The target is glutaredoxin.

Target sequence: MNVKEQVDAKKVRLGVDEALEMASKASKVIVARGKKFVEHDMKKDRPSDEDLAKGIIGPSGNLRAPTLLVGKKMLVGFHEEAYTDVIVN

Starting minibinder: DPADADYTEPQNIDVYVRKGGKPYLKFSFSFRKEGNAPIADEKSFSDDLEAAVKEILAAAGKPADSPAARKKAKRIILRELFKFLRSQ

Here is the predicted structure of the unmutated complex.
Amino acid sequence: MNVKEQVDAKKVRLGVDEALEMASKASKVIVARGKKFVEHDMKKDRPSDEDLAKGIIGPSGNLRAPTLLVGKKMLVGFHEEAYTDVIVN
Amino acid sequence: DPADADYTEPQNIDVYVRKGGKPYLKFSFSFRKEGNAPIADEKSFSDDLEAAVKEILAAAGKPADSPAARKKAKRIILRELFKFLRSQ
């Protein structure tokens, strides 16, 4: 592995603290769970760090993949219908 | 912002829409990364998505302003984008 890849790999996975910090900067966090999703309004009805981590952190203790940030909307996991309506609106 | 100490250069992610199992159309989205999480400026993402929607509708012979066709195109594009992100 070359030097560039080693530096990039150092930031490949975001732990609980980093994931919660990323979510705290978002105005909305949408978490896919199977065929369902949960939408968190981070300004109006912000969940506790415990409840938020329960949705965005995977079994390894790191931020679930895939995760995508578009502006201030954080999309964790994939839910086709929910993300179509949220991103494009 | 290039002046931001945490700034990383945007990179293109190529999204392919397929027909008969073969690549039919290719679209590029500009993202920068925080760790391995892609981040897009909302305007840049909206512009990239709109360009892709227009091309899909033109290829399908659909009116550019058809709300149903536009929503379907957006769904297809986002599905392919997330399939790519999941494979990383």

All structures and binding effects described here come from computation, not from measurement.

The first trial made the binder changes L81F/F82L, and predicted affinity fell. Phe82 had rested against target Pro66, Leu68, Phe78 and Tyr83, whereas the smaller leucine reached target Phe78 and Glu80, and Phe81 only grazed target Ile87. The binder shifted and lost its backbone hydrogen bonds to target Leu69, a likely cost. The starting design remained the parent sequence.

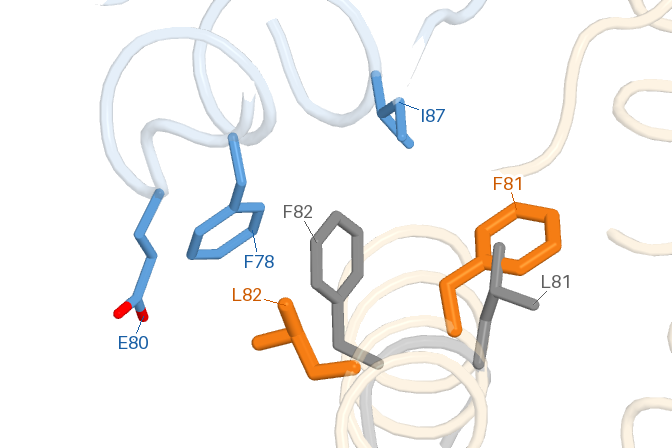
L81F/F82L near target Phe78, Glu80 and Ile87, with the old binder overlaid on the new pose (old side chains gray, new ones orange, target residues blue). The close-ups each come from a single predicted structure, whose polar contacts are dashed; the text follows the consensus of the predictions, so the two can differ.

I39F/F82Y was predicted to destabilize the complex severely. Binder Ile39 had lain against target Leu69, and Phe82 in a hydrophobic patch. Added bulk or a buried hydroxyl may have fitted poorly, but the variant could not be placed reliably.

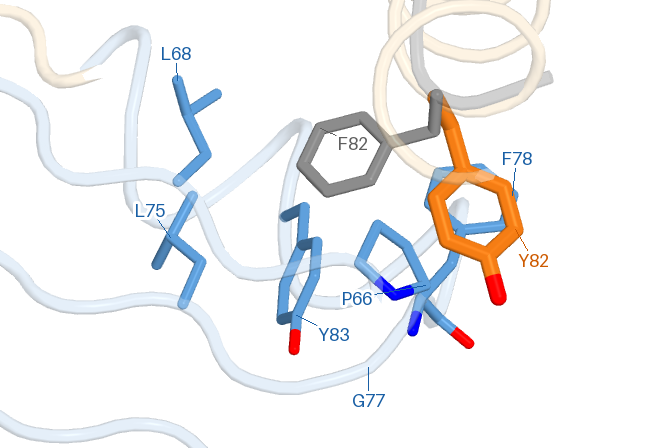
F82Y overlaid on the parent pose, among target Pro66, Leu68, Phe78 and Tyr83.

With E42F/G61K, the modelled interaction also became much weaker. Binder Glu42, in the second helix, had only brushed target Val70, Gly71 and Lys73, and binder loop residue Gly61 had no stable contact. No dependable pose emerged, and these sparse contacts did not explain the loss.

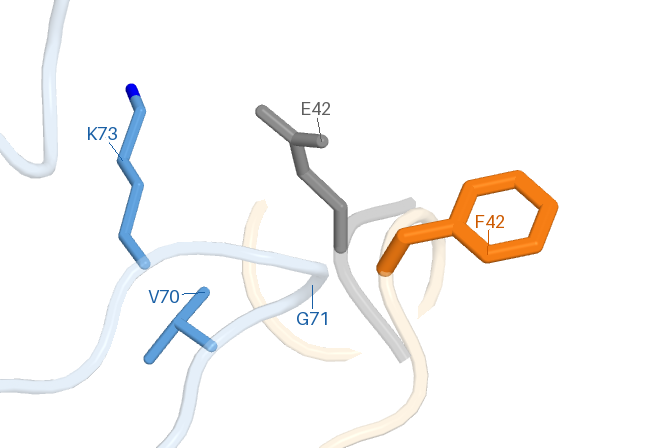
E42F overlaid on the parent pose, beside target Val70, Gly71 and Lys73.

S46N left predicted affinity about the same. Ser46, in the binder's second helix, had made no lasting contact, and asparagine only just reached target Val88. The change was not kept.

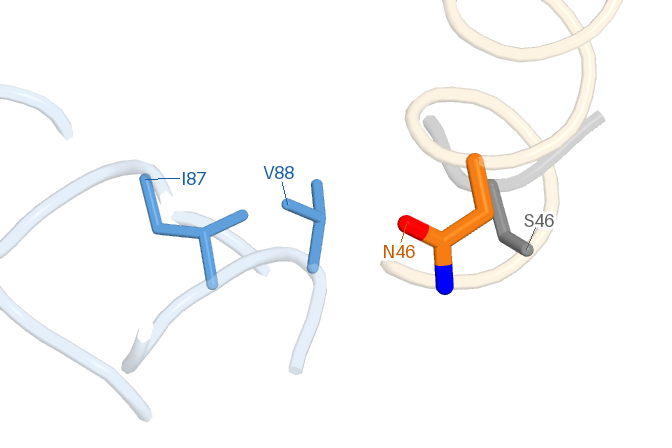
S46N near target Ile87 and Val88.

Predicted affinity fell with E34N/A40L. Binder Glu34 had touched target Met22, while the backbone of binder Ala40 had hydrogen-bonded to target Leu69 and Gly71. Asn34 made no regular contact, Leu40 met target Met22 instead, and the binder's third strand slid to pair with target Thr67, probably a poorer alignment.

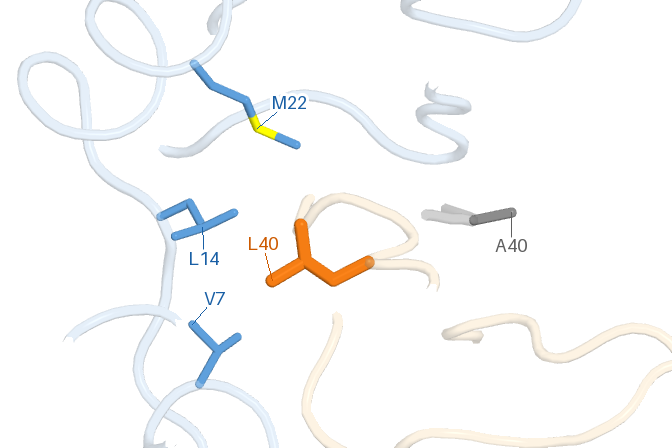
A40L near target Val7, Leu14 and Met22, with the old binder overlaid on the new pose.

R79K/F82L, both in the binder's third helix, was predicted to destabilize the complex. Arg79 had leaned on target Phe78 and formed a salt bridge with target Glu80. Lysine kept the charge and leucine the hydrophobicity, so shape may have mattered, though the new pose was too uncertain to tell.

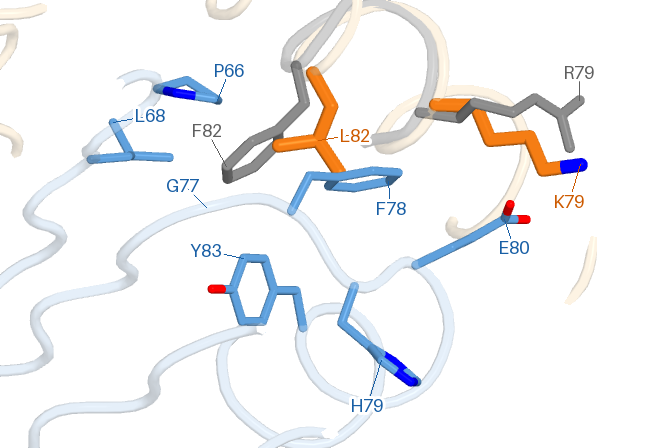
R79K/F82L overlaid on the parent pose, near target Pro66, Phe78, Glu80 and Tyr83.

K33F made the modelled interaction stronger. Lys33, on the binder's second strand, had lacked a stable partner, whereas phenylalanine settled against target Lys11. A ring can cover the hydrocarbon stem of a lysine, and removing a nearby positive charge may also have helped. This variant became the parent sequence.

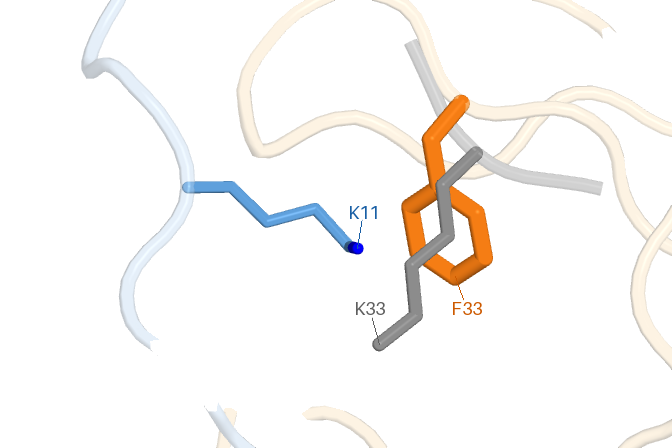
K33F beside target Lys11.

A40E lowered predicted affinity. The backbone bonds from binder Ala40 to target Leu69 and Gly71 disappeared, glutamate found no steady partner, and the binder docked differently. Together with the earlier leucine variant, this suggested that strand pairing here favors a small side chain.

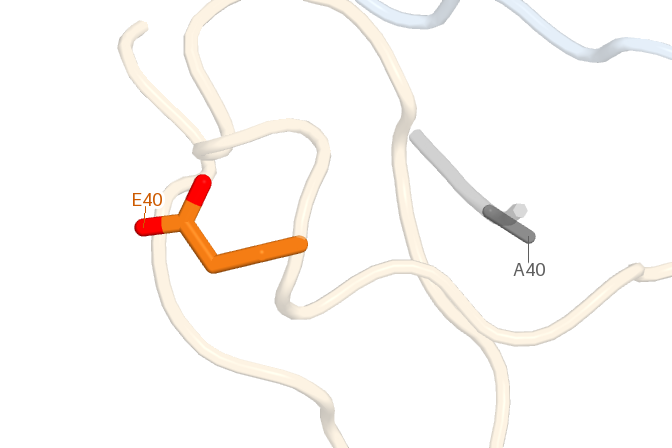
A40E with the old binder overlaid on the new pose and no target residue near enough to draw.

Predicted affinity rose with D1S/S46N, and both changes entered the parent sequence. Binder position 1 had no consistent contact before or after, and Asn46 gained only a light touch on target Ile87 and Val88. S46N alone had been neutral in an earlier background, and the contacts did not account for this gain.

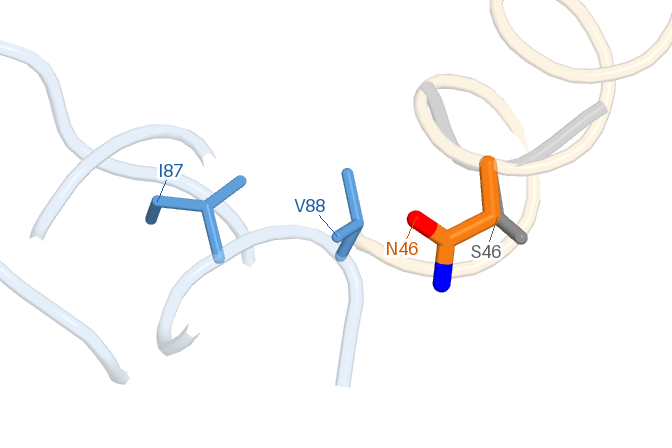
S46N beside target Ile87 and Val88.

G35P/A37N was predicted to destabilize the complex greatly. Binder Ala37 had fitted against target Met22 and Thr67, but in the shifted pose asparagine merely skimmed target Val12. Pro35 lost glycine's faint contacts with target Val12 and Leu14. A stiffer loop, a larger polar residue on the strand, or both could have been responsible.

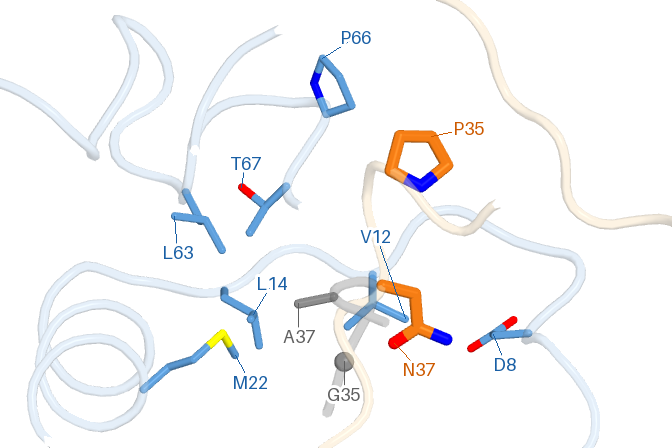
G35P/A37N near target Val12, Leu14, Met22 and Thr67.

F45D/L49I, in the binder's second helix, sent predicted affinity sharply down. Phe45 had covered target Val70 and Ile87, and Leu49 had met target Val88. The binder took a different pose, with Asp45 at target Leu68 and Leu69 and Ile49 at target Ile87. A charged group probably suited the original hydrophobic surface poorly, although neither change was tested alone.

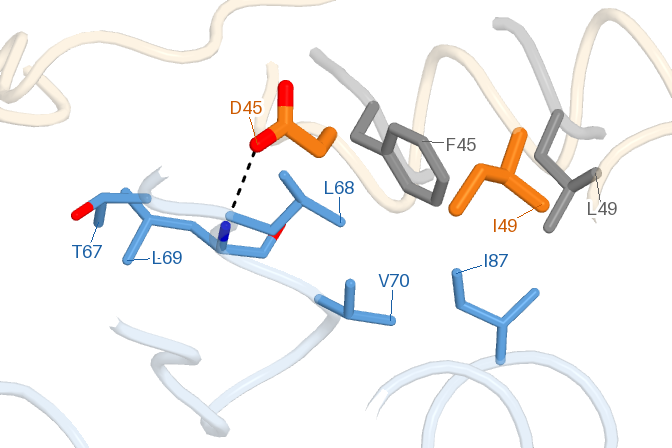
F45D/L49I near target Leu68, Leu69, Val70 and Ile87, with the old binder overlaid on the new pose.

After L85P/Q88I, the modelled interaction was about as strong as before. At the binder's C terminus, Leu85 had grazed target Pro66 and Gln88 had rested on target Val7, and neither replacement held a contact. As the pose shifted, binder Phe82 left target Pro66 and Phe78, while binder Ile13 gained target Asn2, Val3 and Gln6, perhaps in compensation. The parent sequence stayed.

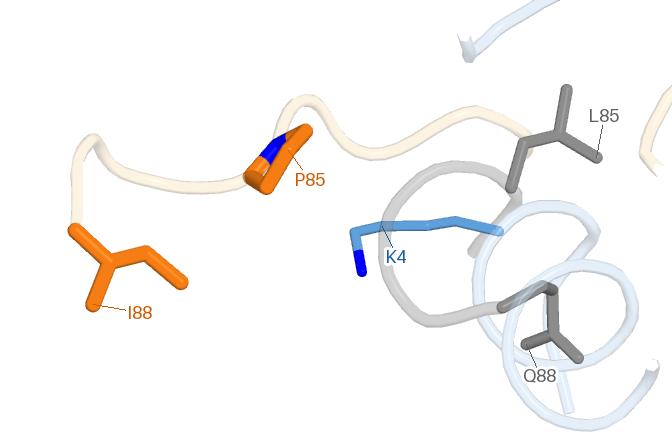
L85P/Q88I near target Lys4, with the old binder overlaid on the new pose.

Y7W/A37Q weakened the modelled interaction greatly. Binder Trp7 lost tyrosine's light contacts with target Ala9, Lys10 and Lys11. Gln37 reached target Leu63 and hydrogen-bonded to the backbone of target Thr67, but gave up alanine's contact with target Met22, and binder Asn36 lost its backbone bond to target Val12. The longer side chain may have displaced the neighboring loop.

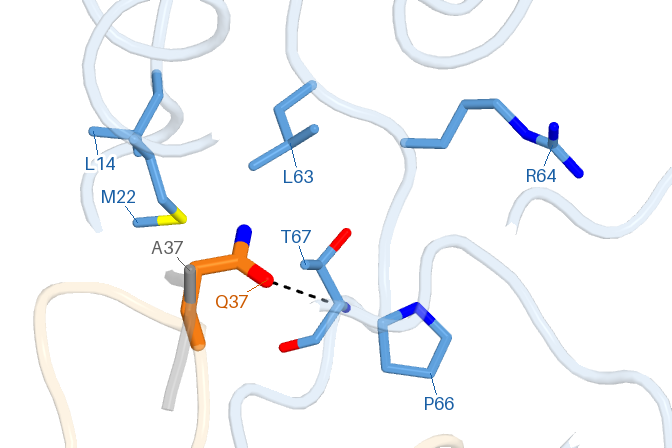
A37Q among target Met22, Leu63 and Thr67.

N36S/F82L made little difference to predicted affinity and was not retained. Binder Ser36 lost asparagine's packing against target Lys11 and Arg13, but kept the backbone bond to target Val12 and added one to target Lys10. Leu82 held target Phe78 and Tyr83, leaving target Pro66 to binder Arg86. Gains and losses apparently balanced.

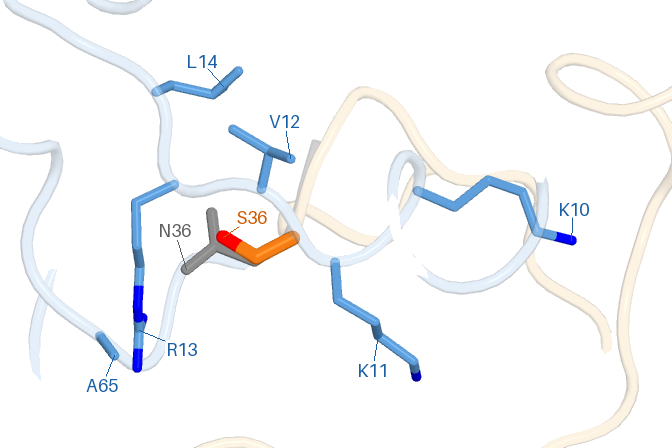
N36S beside target Lys10, Lys11, Val12 and Arg13.

With A37G/F82Y, predicted affinity fell steeply. Glycine removed the methyl group from a binder residue that had met target Met22 and Thr67, while tyrosine added a hydroxyl to a ring that had faced target Pro66, Phe78 and Tyr83. Either could have spoiled the packing, but there was no trustworthy pose to inspect.

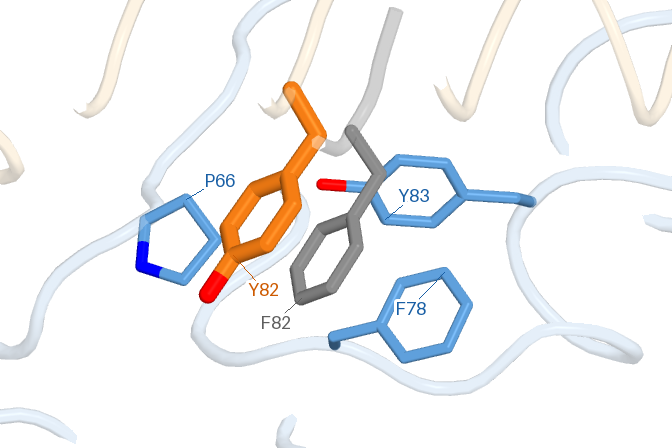
F82Y overlaid on the parent pose, near target Pro66, Phe78 and Tyr83.

I13L/R75E was predicted to destabilize the complex. Binder position 13 had no regular contact in either form. Arg75 had lain against target Glu80, so glutamate brought two negative charges together, making repulsion the likelier explanation.

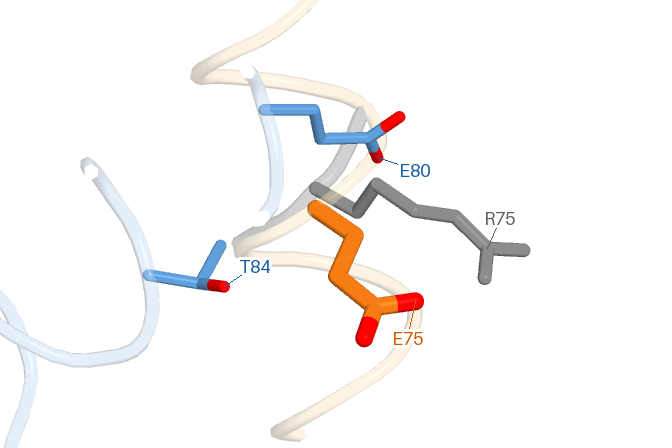
R75E near target Glu80 and Thr84.

P38A/F82L was predicted to stabilize the complex and became the parent sequence. Binder Ala38 gave up proline's packing against target Leu68, but bonded to the backbone of target Thr67 as well as Leu69. Unlike proline, alanine has an amide hydrogen to donate. Leu82 met target Pro66, Leu75 and Phe78, and binder Asn36 gained hydrogen bonds to the backbones of target Leu14 and Leu63. Since earlier pairs containing F82L had brought no gain, extended strand pairing was a plausible cause, though P38A was never isolated.

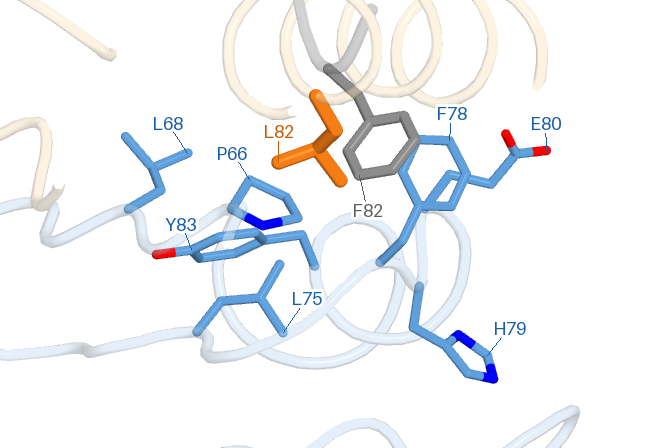
F82L among target Pro66, Leu75, Phe78 and Tyr83.

The modelled interaction got far weaker with G35E/N36D. Binder Glu35 packed more closely than glycine against target Val12 and Leu14, and Asp36 formed a salt bridge with target Arg13. However, asparagine's bonds to the backbones of target Leu14 and Leu63 vanished, as did contacts from binder Glu34 to target Met22 and binder Arg75 to target Glu80. Losing a hydrogen-bond donor or glycine's flexibility may have outweighed the charge pair.

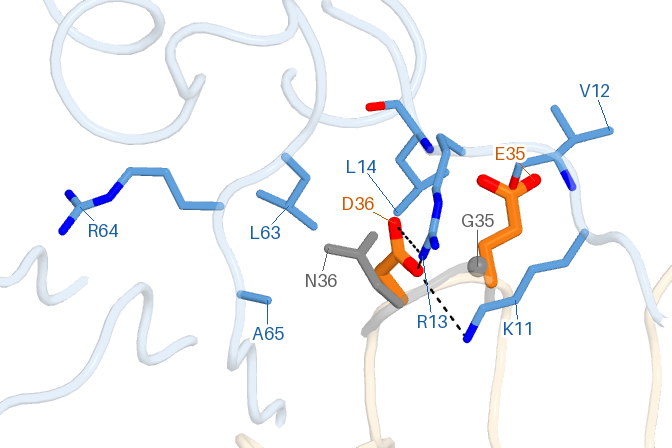
G35E/N36D near target Val12, Arg13, Leu14 and Leu63.

N36K/A37G likewise caused a large fall in predicted affinity. Binder Lys36 touched target Ala65 in place of asparagine's contacts with target Arg13, Leu14 and Leu63, while Gly37 lost target Met22 and scarcely reached target Thr67. Both hydrogen bonding and close packing appeared to suffer.

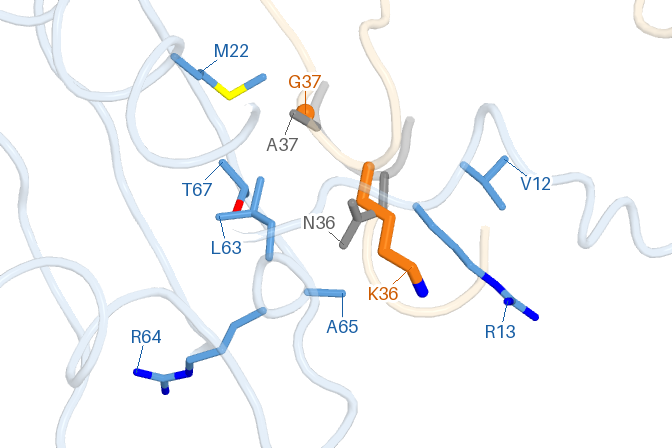
N36K/A37G near target Arg13, Met22, Ala65 and Thr67.

The best design carried D1S/K33F/P38A/S46N/F82L, with a confidently modelled interface and a predicted affinity far above that of the start.

Final sequence: SPADADYTEPQNIDVYVRKGGKPYLKFSFSFRFEGNAAIADEKSFNDDLEAAVKEILAAAGKPADSPAARKKAKRIILRELLKFLRSQ

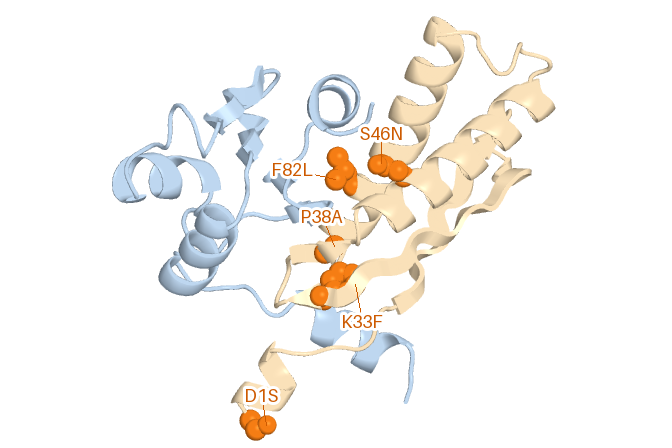
The final complex, with the target pale blue, the binder pale orange and side chains that differ from the start as orange spheres.

Against this target, the predictions favored a binder strand whose backbone pairs with target Thr67, Leu69 and Gly71, using alanine at binder positions 37, 38 and 40 and isoleucine at 39. Just before that strand, they favored an aromatic residue at binder position 33 against target Lys11, a flexible glycine at 35 and a neutral hydrogen-bonding residue at 36.

On the binder's helices, the preferred design set hydrophobic Phe45 and Leu49 against target Val70 and Val88, and Leu78 against target Tyr83 and Thr84. Leucine or phenylalanine at binder position 82 suited target Pro66 and Phe78, while positively charged binder Lys71, Arg75 and Arg79 paired with target Asp85, Glu81 and Glu80, respectively.

The predictions disfavored binders with larger residues at 40, replacements for Gly35 or Ala37, a charge at 36, an acidic residue at 45 or 75, or tyrosine at 82. Most of these warnings came from paired changes, so each position's share remains an inference.